# A minibinder on an anti-sigma factor antagonist, mutation by mutation

The target is an anti-sigma factor antagonist from Amycolatopsis, possibly one domain of it.

Target sequence: MNTPFPAVSVPAELTITTTDHEGARVLTPVGDLDAATAHVFAEALTDAVELGRPVVADLSRVEFLGCAGIRALFTAHDRAVSFTVVCDGARSLRRCLDVTGASAMVAVHPTLSRALAAAVAS

Starting design, a 64-residue minibinder: MKKFTREEVAQRARMLIELVEQGKQKEAGRLFKRFLSIMDDESDAIFDEVANSEEVKKEFPFLN

A model of the two together, with the target as the first chain:
Amino acid sequence: MNTPFPAVSVPAELTITTTDHEGARVLTPVGDLDAATAHVFAEALTDAVELGRPVVADLSRVEFLGCAGIRALFTAHDRAVSFTVVCDGARSLRRCLDVTGASAMVAVHPTLSRALAAAVAS
Amino acid sequence: MKKFTREEVAQRARMLIELVEQGKQKEAGRLFKRFLSIMDDESDAIFDEVANSEEVKKEFPFLN
Repeated sequence: MNTPFPAVSVPAELTITTTDHEGARVLTPVGDLDAATAHVFAEALTDAVELGRPVVADLSRVEFLGCAGIRALFTAHDRAVSFTVVCDGARSLRRCLDVTGASAMVAVHPTLSRALAAAVAS
Repeated sequence: MKKFTREEVAQRARMLIELVEQGKQKEAGRLFKRFLSIMDDESDAIFDEVANSEEVKKEFPFLN
């Protein structure tokens, strides 16, 4: 017997806005960075890194950051000429970066302006 | 091929958190990077579940 009743669904989507600021490429993902979506983010980071310019990942609109997302950040850090991340210290995903030690490996700043200044200075 | 059990993944999460609690954030980050190089999607999901669990938040109050 098949009696499907659709539940109210919350779409789990990731969209990425790419902008240029003062010679840096800024990626702004919106949504979740998990096993299902992180490949999209990783591909966008790869494209940005290949330009040879500073890259900023602005996580201000990210709802969840899992291991797969952090893996993408580590890869970008290893490959970019300069890589910084935006994450406000009051946000719960900053806890994920802190509890794993990722924030000691990748430069995390509370605002986009600070992350841009650090990225272009290097 | 070796798969990590739920207990093994949970232990990895706790190891990282303990290092961070001790002020060893850079050591934790290097260890996490190593873990990520050998973990699969299932292990990632378990790690995420454990690290965000109420049990871990109660065990390590500095996370709150």

Structures and outcomes alike are computed, not measured: each effect comes from comparing how a structure prediction model rates the interface before and after a change.

## Helix 2 along F74, D78 and M105

The first design puts K33W and F47Q into the starting sequence. The binder's K33, on helix 2, packs against target F74 and forms a salt bridge with target D78; its F47, on helix 3, packs against target C67. The predicted effect of K33W and F47Q on binding is strongly negative. The model finds no dependable docked arrangement, so there are no new contacts to read. Tryptophan cannot replace lysine's charge opposite D78, which may contribute, but the two mutations are not separated.

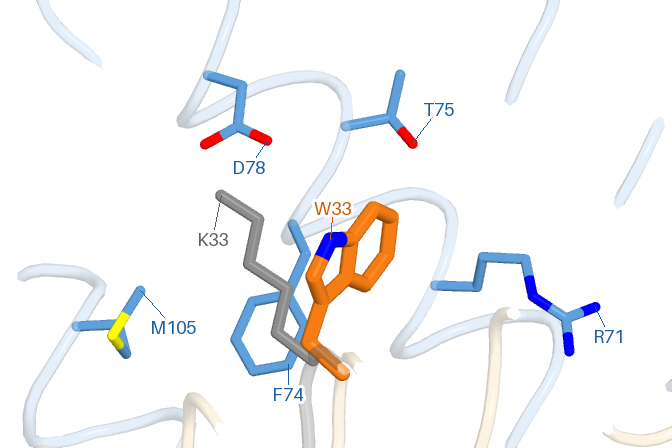
Close-up of K33W, with the old side chain in gray, the new one in orange and target residues R71, F74, T75, D78 and M105 in blue. Throughout, dashed lines are the polar contacts of just the one model drawn; only those that persist from model to model count as bonds in the text.

The starting design is still the parent for G29F and L63E. G29, on helix 2, lies close to target F74, T100, G101, A102 and M105 with little real contact. L63, in the C-terminal loop, packs on target V99, and its backbone hydrogen-bonds to target R95. Owing to G29F and L63E, the modelled complex weakens greatly. F29 does pack on F74, G101, A102 and M105, but E63 has no steady contact, and binder residues R30 and L36 lose M105 and I70 respectively. The bulky ring probably crowds its neighbors, though L63E may share the blame.

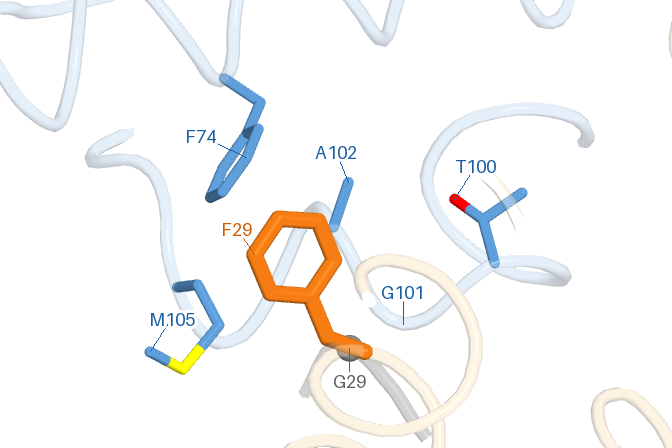
Close-up of G29F with target residues F74, T100, G101, A102 and M105.

Next, Q25W, R30L and L63D go into the same parent. On helix 2, Q25 only grazes target G101 and A104, while R30 packs on target M105; L63 holds V99 and R95 as before. With these three mutations, predicted binding comes out far weaker than for the parent. W25 still makes only glancing contact, now including D98, and L30 keeps M105. The clear loss is at D63, which touches nothing steadily; an acid is a poor substitute for leucine beside nonpolar V99, a likely but unisolated cause.

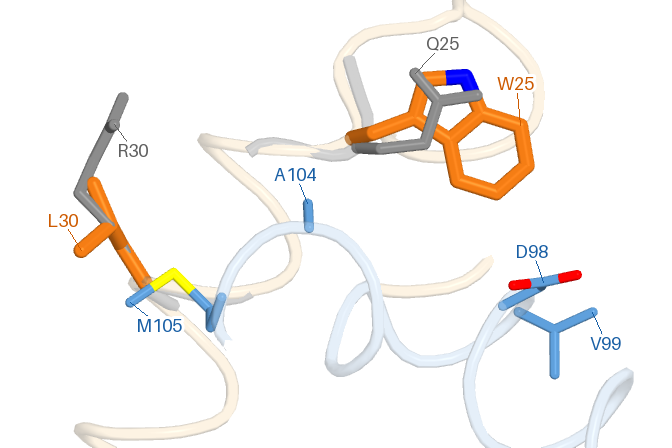
Close-up of Q25W and R30L with target residues D98, V99, A104 and M105.

The next design combines G29Y, K33E and N52M, again on the starting sequence. G29 and K33 have the surroundings already described; N52, on helix 3, sits at the edge of target F64 and C96. The predicted effect of the three on binding is strongly negative. Y29 packs on F74 and M105, and M52 gains C96, but E33 now places a negative charge near target D78. That repulsion is a likely contributor. Binder residues V20, R30 and L36 also lose contacts, with V99, M105 and I70.

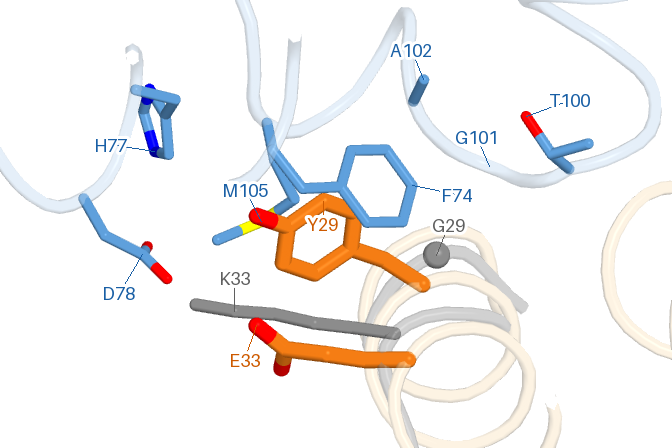
Close-up of G29Y and K33E with target residues F74, H77, D78, T100, G101, A102 and M105.

R30E and V56I are tried on the same parent. R30 packs on target M105, and V56, on helix 4, has no steady contact with the target. Owing to R30E and V56I, the modelled complex strengthens, and this design becomes the new parent. E30 still packs on M105 and I56 still touches nothing steadily, so the contacts do not explain the gain.

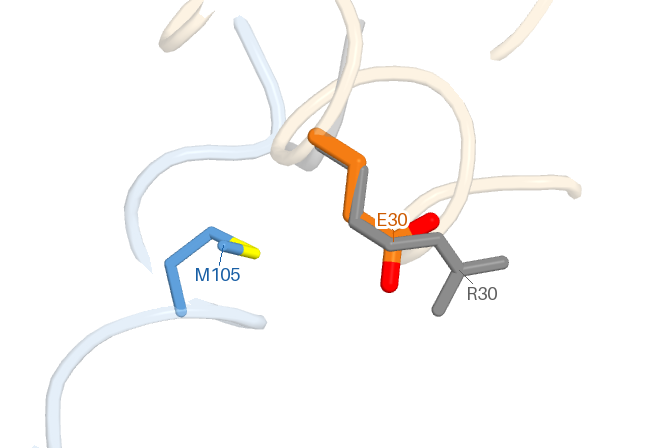
Close-up of R30E with target residue M105.

## Helices 2 and 3 around C67, R71 and V99

On the new parent, L36M and D44K change two neighbors of target R71. L36, on helix 2, packs on target C67, I70, R71 and F74, and its backbone hydrogen-bonds to R71. D44, on helix 3, packs on C67 and forms a salt bridge with R71. With L36M and D44K, predicted binding comes out weaker than for the parent. M36 keeps C67 and R71 but loses I70 and F74, while K44 sets a positive charge against R71. Swapping attraction for repulsion there is a plausible reason, though L36M may matter too.

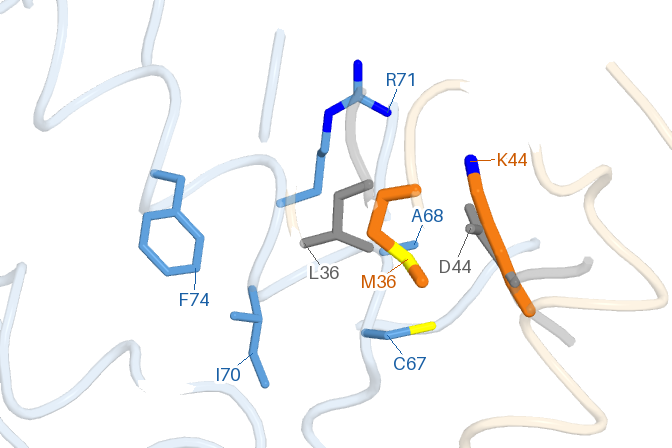
Close-up of L36M and D44K with target residues C67, A68, I70, R71 and F74.

E30I and D41N follow on the unchanged parent. E30 packs on target M105; D41, on helix 3, just reaches target A35. The predicted effect of E30I and D41N on binding is neutral, and the parent stays. I30 keeps M105 and N41 stays near A35, while the binder's K26 gains a hydrogen bond to the backbone of target A104. Apparently neither negative charge is essential.

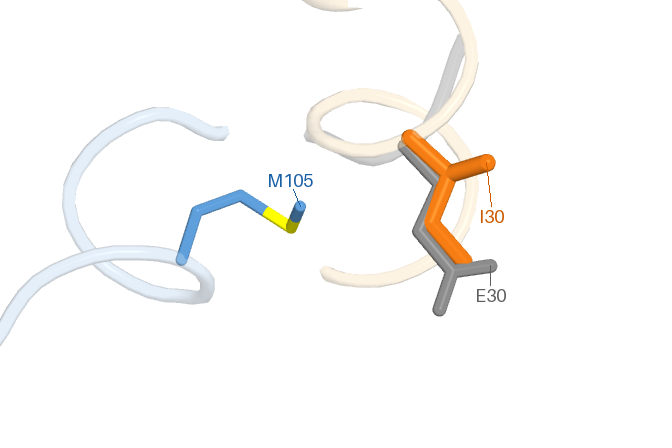
Close-up of E30I with target residue M105.

K3N and A51L come next. K3, in the N-terminal loop, and A51, on helix 3, both lack steady target contact. Owing to K3N and A51L, the modelled complex strengthens, and this design takes over as parent. L51 now packs on target V99, and the binder's L16, on helix 1, picks up target T100. The added nonpolar surface at position 51 is the likelier source of the gain, since N3 still touches nothing steadily.

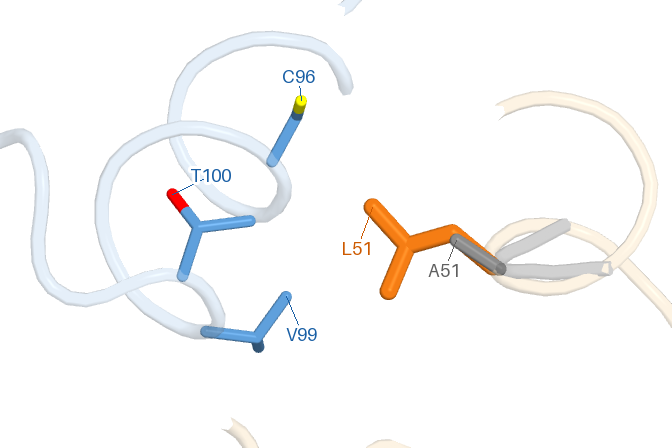
Close-up of A51L with target residues C96, V99 and T100.

K26E, D44I and D48P are then made in this parent. K26, on helix 2, packs on target A104 and M105. D44 pairs with target R71, and D48, also on helix 3, packs on target F64 and G66 while its side chain hydrogen-bonds to the backbone of C67. With the three mutations, predicted binding comes out far weaker than for the parent. I44 keeps C67 but not the salt bridge, P48 loses its hydrogen bond, and E26 only skims its old partners. The binder's D41 gains a salt bridge with R71, which evidently does not compensate. Lost polar pairing is a reasonable explanation for the group.

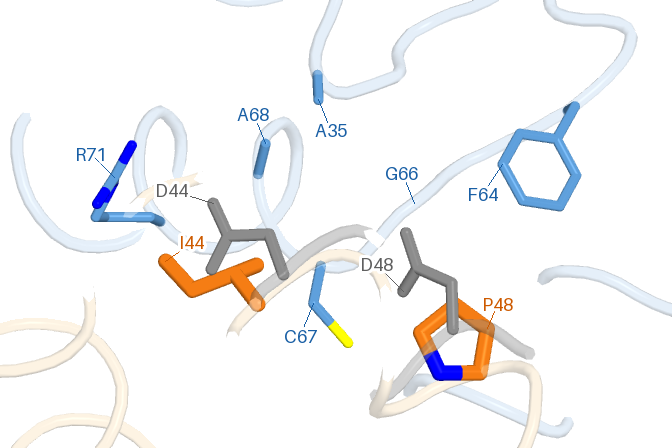
Close-up of D44I and D48P with target residues A35, F64, G66, C67, A68 and R71.

With the parent unchanged, L36D and F47I are introduced. L36 has its nonpolar contacts and backbone hydrogen bond, and F47 packs on target C67 and T100. The predicted effect of L36D and F47I on binding is strongly negative. D36 forms a salt bridge with R71 but gives up its packing on C67, I70 and F74; I47 keeps only C67. One charge pair probably cannot repay that lost nonpolar contact.

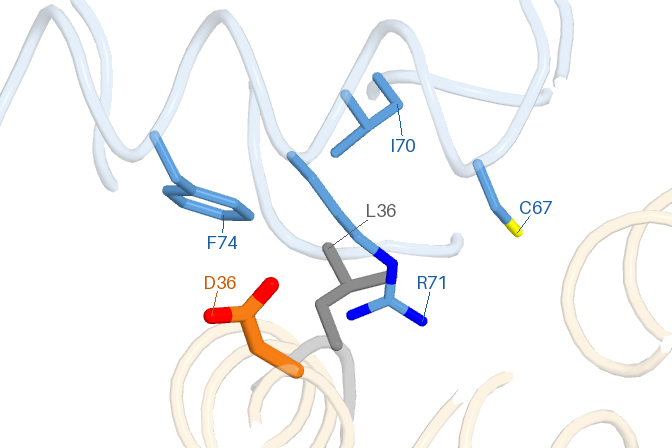
Close-up of L36D with target residues C67, I70, R71 and F74.

## Helices 1 and 2 over V99, T100 and G101

L16W, V20S and L63E enter the same parent. On helix 1, L16 packs on target T100 and V20 on target V99, where L63 also packs. Owing to these mutations, the modelled complex weakens greatly. W16 keeps T100, and S20 gains a hydrogen bond to the backbone of V99, but E63 has no steady contact. Less nonpolar cover over V99 is a likely cause, with the share of each mutation unknown.

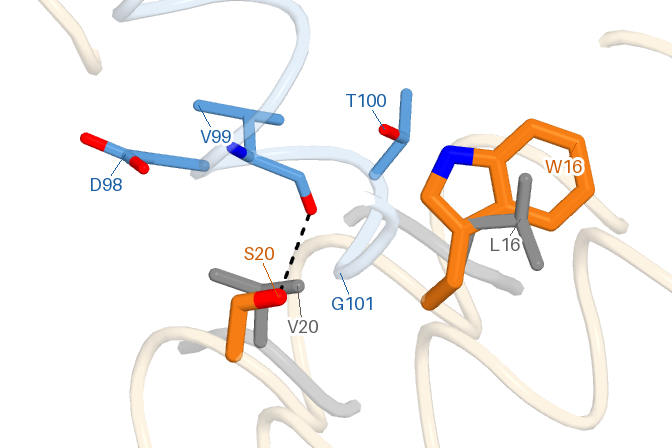
Close-up of V20S and L16W with target residues D98, V99, T100 and G101.

The next design makes L16I, F32L and A45V in that parent. L16 packs on target T100; F32, on helix 2, packs on target C67, I70, F74 and T100; A45, on helix 3, has no steady contact. With L16I, F32L and A45V, predicted binding comes out stronger than for the parent, which this design replaces. I16 keeps T100, V45 comes near A35, and L32 retains only F74 and T100. The binder's L51 also loses V99. With fewer contacts overall, the contact pattern does not explain the gain.

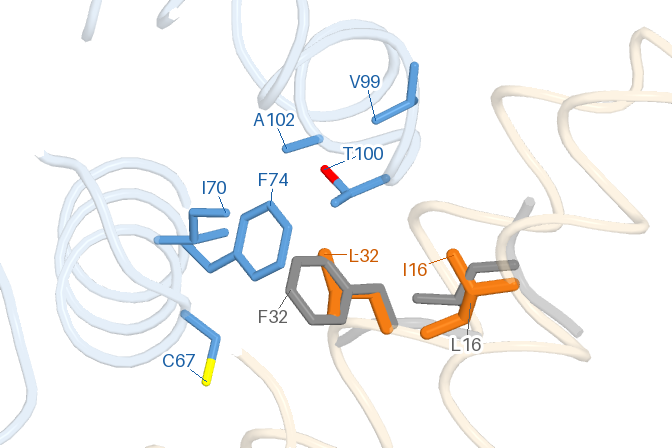
Close-up of F32L and L16I with target residues C67, I70, F74, V99, T100 and A102.

A28E and F47Y are tested on the new parent. A28, on helix 2, lies beside target T100 and G101, and F47 packs on target C67. The predicted effect of A28E and F47Y on binding is strongly negative. E28 packs on G101 and hydrogen-bonds to its backbone, and Y47 keeps C67, yet K26 loses A104 and M105. The larger, charged side chain at position 28 may disturb the fit, but F47Y is not ruled out.

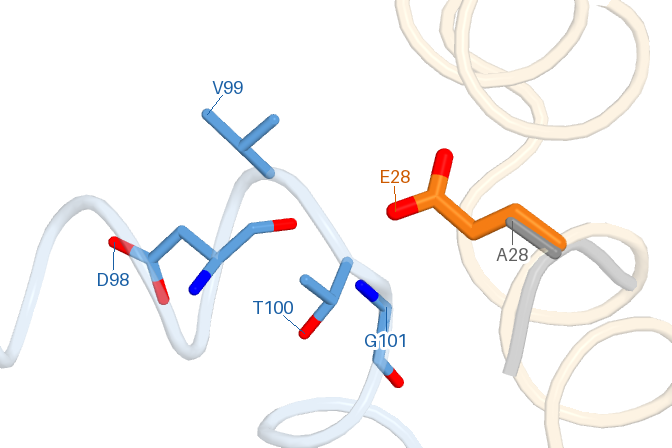
Close-up of A28E with target residues D98, V99, T100 and G101.

Q25P and D41P are placed in the same parent. Q25 skims target D98, G101 and A104, and D41 skims target A35. Owing to Q25P and D41P, the modelled complex stays about as strong as before, and the parent is kept. P25 remains near G101 and A104, and P41 near A35. Both sites contribute little contact, so there is probably little to lose.

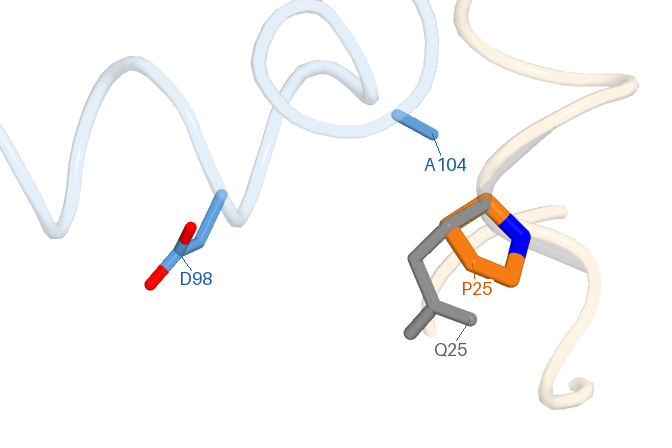
Close-up of Q25P with target residues D98 and A104.

I17A, L32F and K58E are made next. I17, on helix 1, grazes target V99; L32 packs on target F74 and T100; K58, on helix 4, touches nothing steadily. With these mutations, predicted binding comes out weaker than for the parent. F32 regains C67 and I70, and the binder's F62 gains V99, while A17 loses its slight contact. More contact does not bring a better prediction here, and the contacts do not show why.

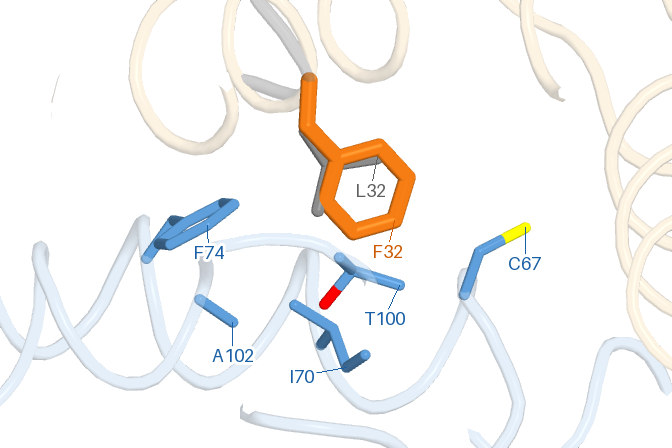
Close-up of L32F with target residues C67, I70, F74, T100 and A102.

V20I and F62E again start from the unchanged parent. V20 packs on target V99, and F62, in the C-terminal loop, hydrogen-bonds to target R95 through its backbone. The predicted effect of V20I and F62E on binding is negative. I20 keeps V99, but E62 has no steady contact, and K26 loses A104. The missing bond to R95 is a likely contributor, though V20I could also matter.

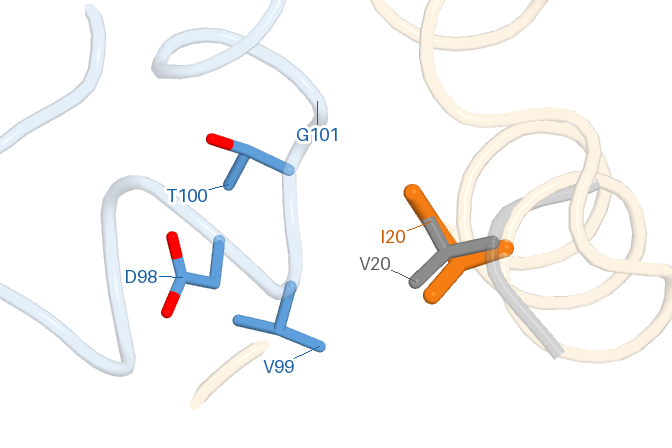
Close-up of V20I with target residues D98, V99, T100 and G101.

## Helix 2 from M105 to I70

E30Q and N64D are made in the same parent. E30 packs on target M105, and N64, at the C-terminus, sits near target R95. Owing to E30Q and N64D, the modelled complex holds as before, and the parent remains. Q30 keeps M105 and D64 stays near R95. Position 30 seems not to need a charge.

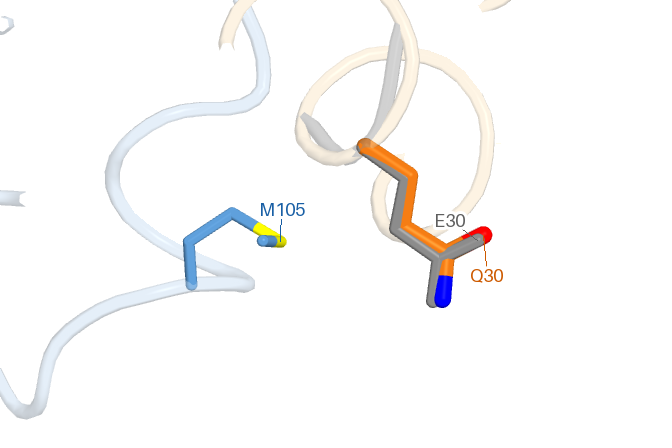
Close-up of E30Q with target residue M105.

L36Y and L51G are tried on this parent. L36 packs on target C67, I70, R71 and F74, with its backbone bonded to R71; L51 now only brushes target T100. With L36Y and L51G, predicted binding comes out far weaker than for the parent. No reliable docked arrangement emerges, so the contacts cannot assign a cause. Tyrosine's larger, more polar side chain may suit the leucine site poorly.

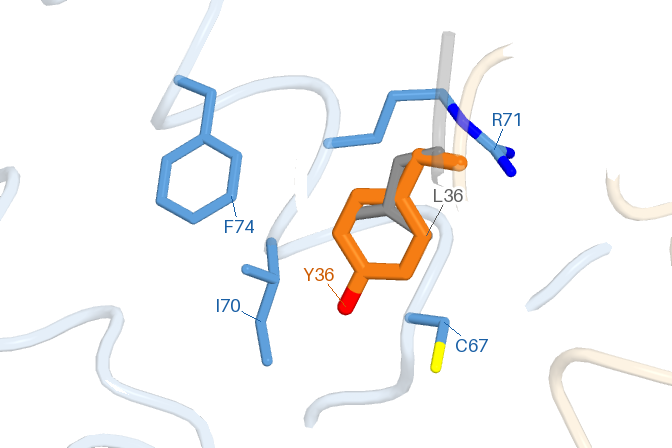
Close-up of L36Y with target residues C67, I70, R71 and F74.

The best design overall is therefore the one that introduced L16I, F32L and A45V on top of R30E, V56I, K3N and A51L. It is predicted to bind far more strongly than the starting design.

Final design: MKNFTREEVAQRARMIIELVEQGKQKEAGELLKRFLSIMDDESDVIFDEVLNSEEIKKEFPFLN

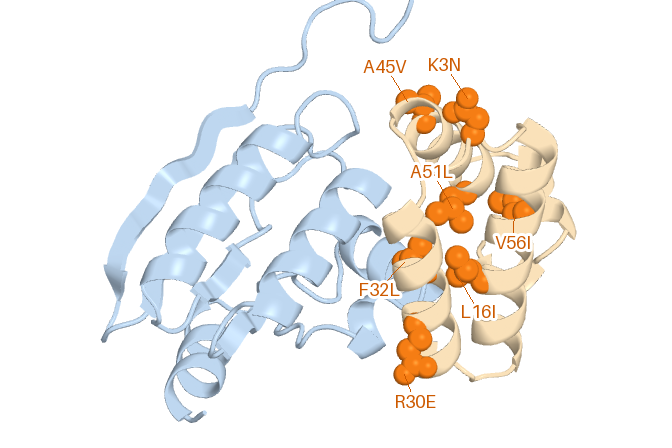
The whole final complex, with the target in pale blue, the binder in pale orange and the side chains that differ from the start as orange spheres.

## What this target wants from a binder

The predictions favor a nonpolar core flanked by matched charges. L36 is central, covering target C67, I70, R71 and F74; methionine, aspartate and tyrosine there all appear in weaker designs. F47 on C67 also seems best kept, since glutamine, isoleucine and tyrosine fare no better in combination. V20 and L63 supply nonpolar contact at V99, and acids at 63 accompany large losses each time.

Around that core, the predictions favor a positive K33 facing D78 and a negative D44 facing R71, with D48 bonding to the backbone of C67. Reversing the charge at 33 or 44 goes with weaker predictions. Near T100 and G101, small residues at 28 and 29 look safest. Leucine at 32 appears preferable to phenylalanine in both directions tried, always with other mutations present.

Position 30 is forgiving: glutamate, isoleucine and glutamine are predicted to perform about equally. Positions 25 and 41 also tolerate some change. Because every design combined mutations, these remain working preferences, and contact gained at one residue is no guarantee of a stronger predicted complex.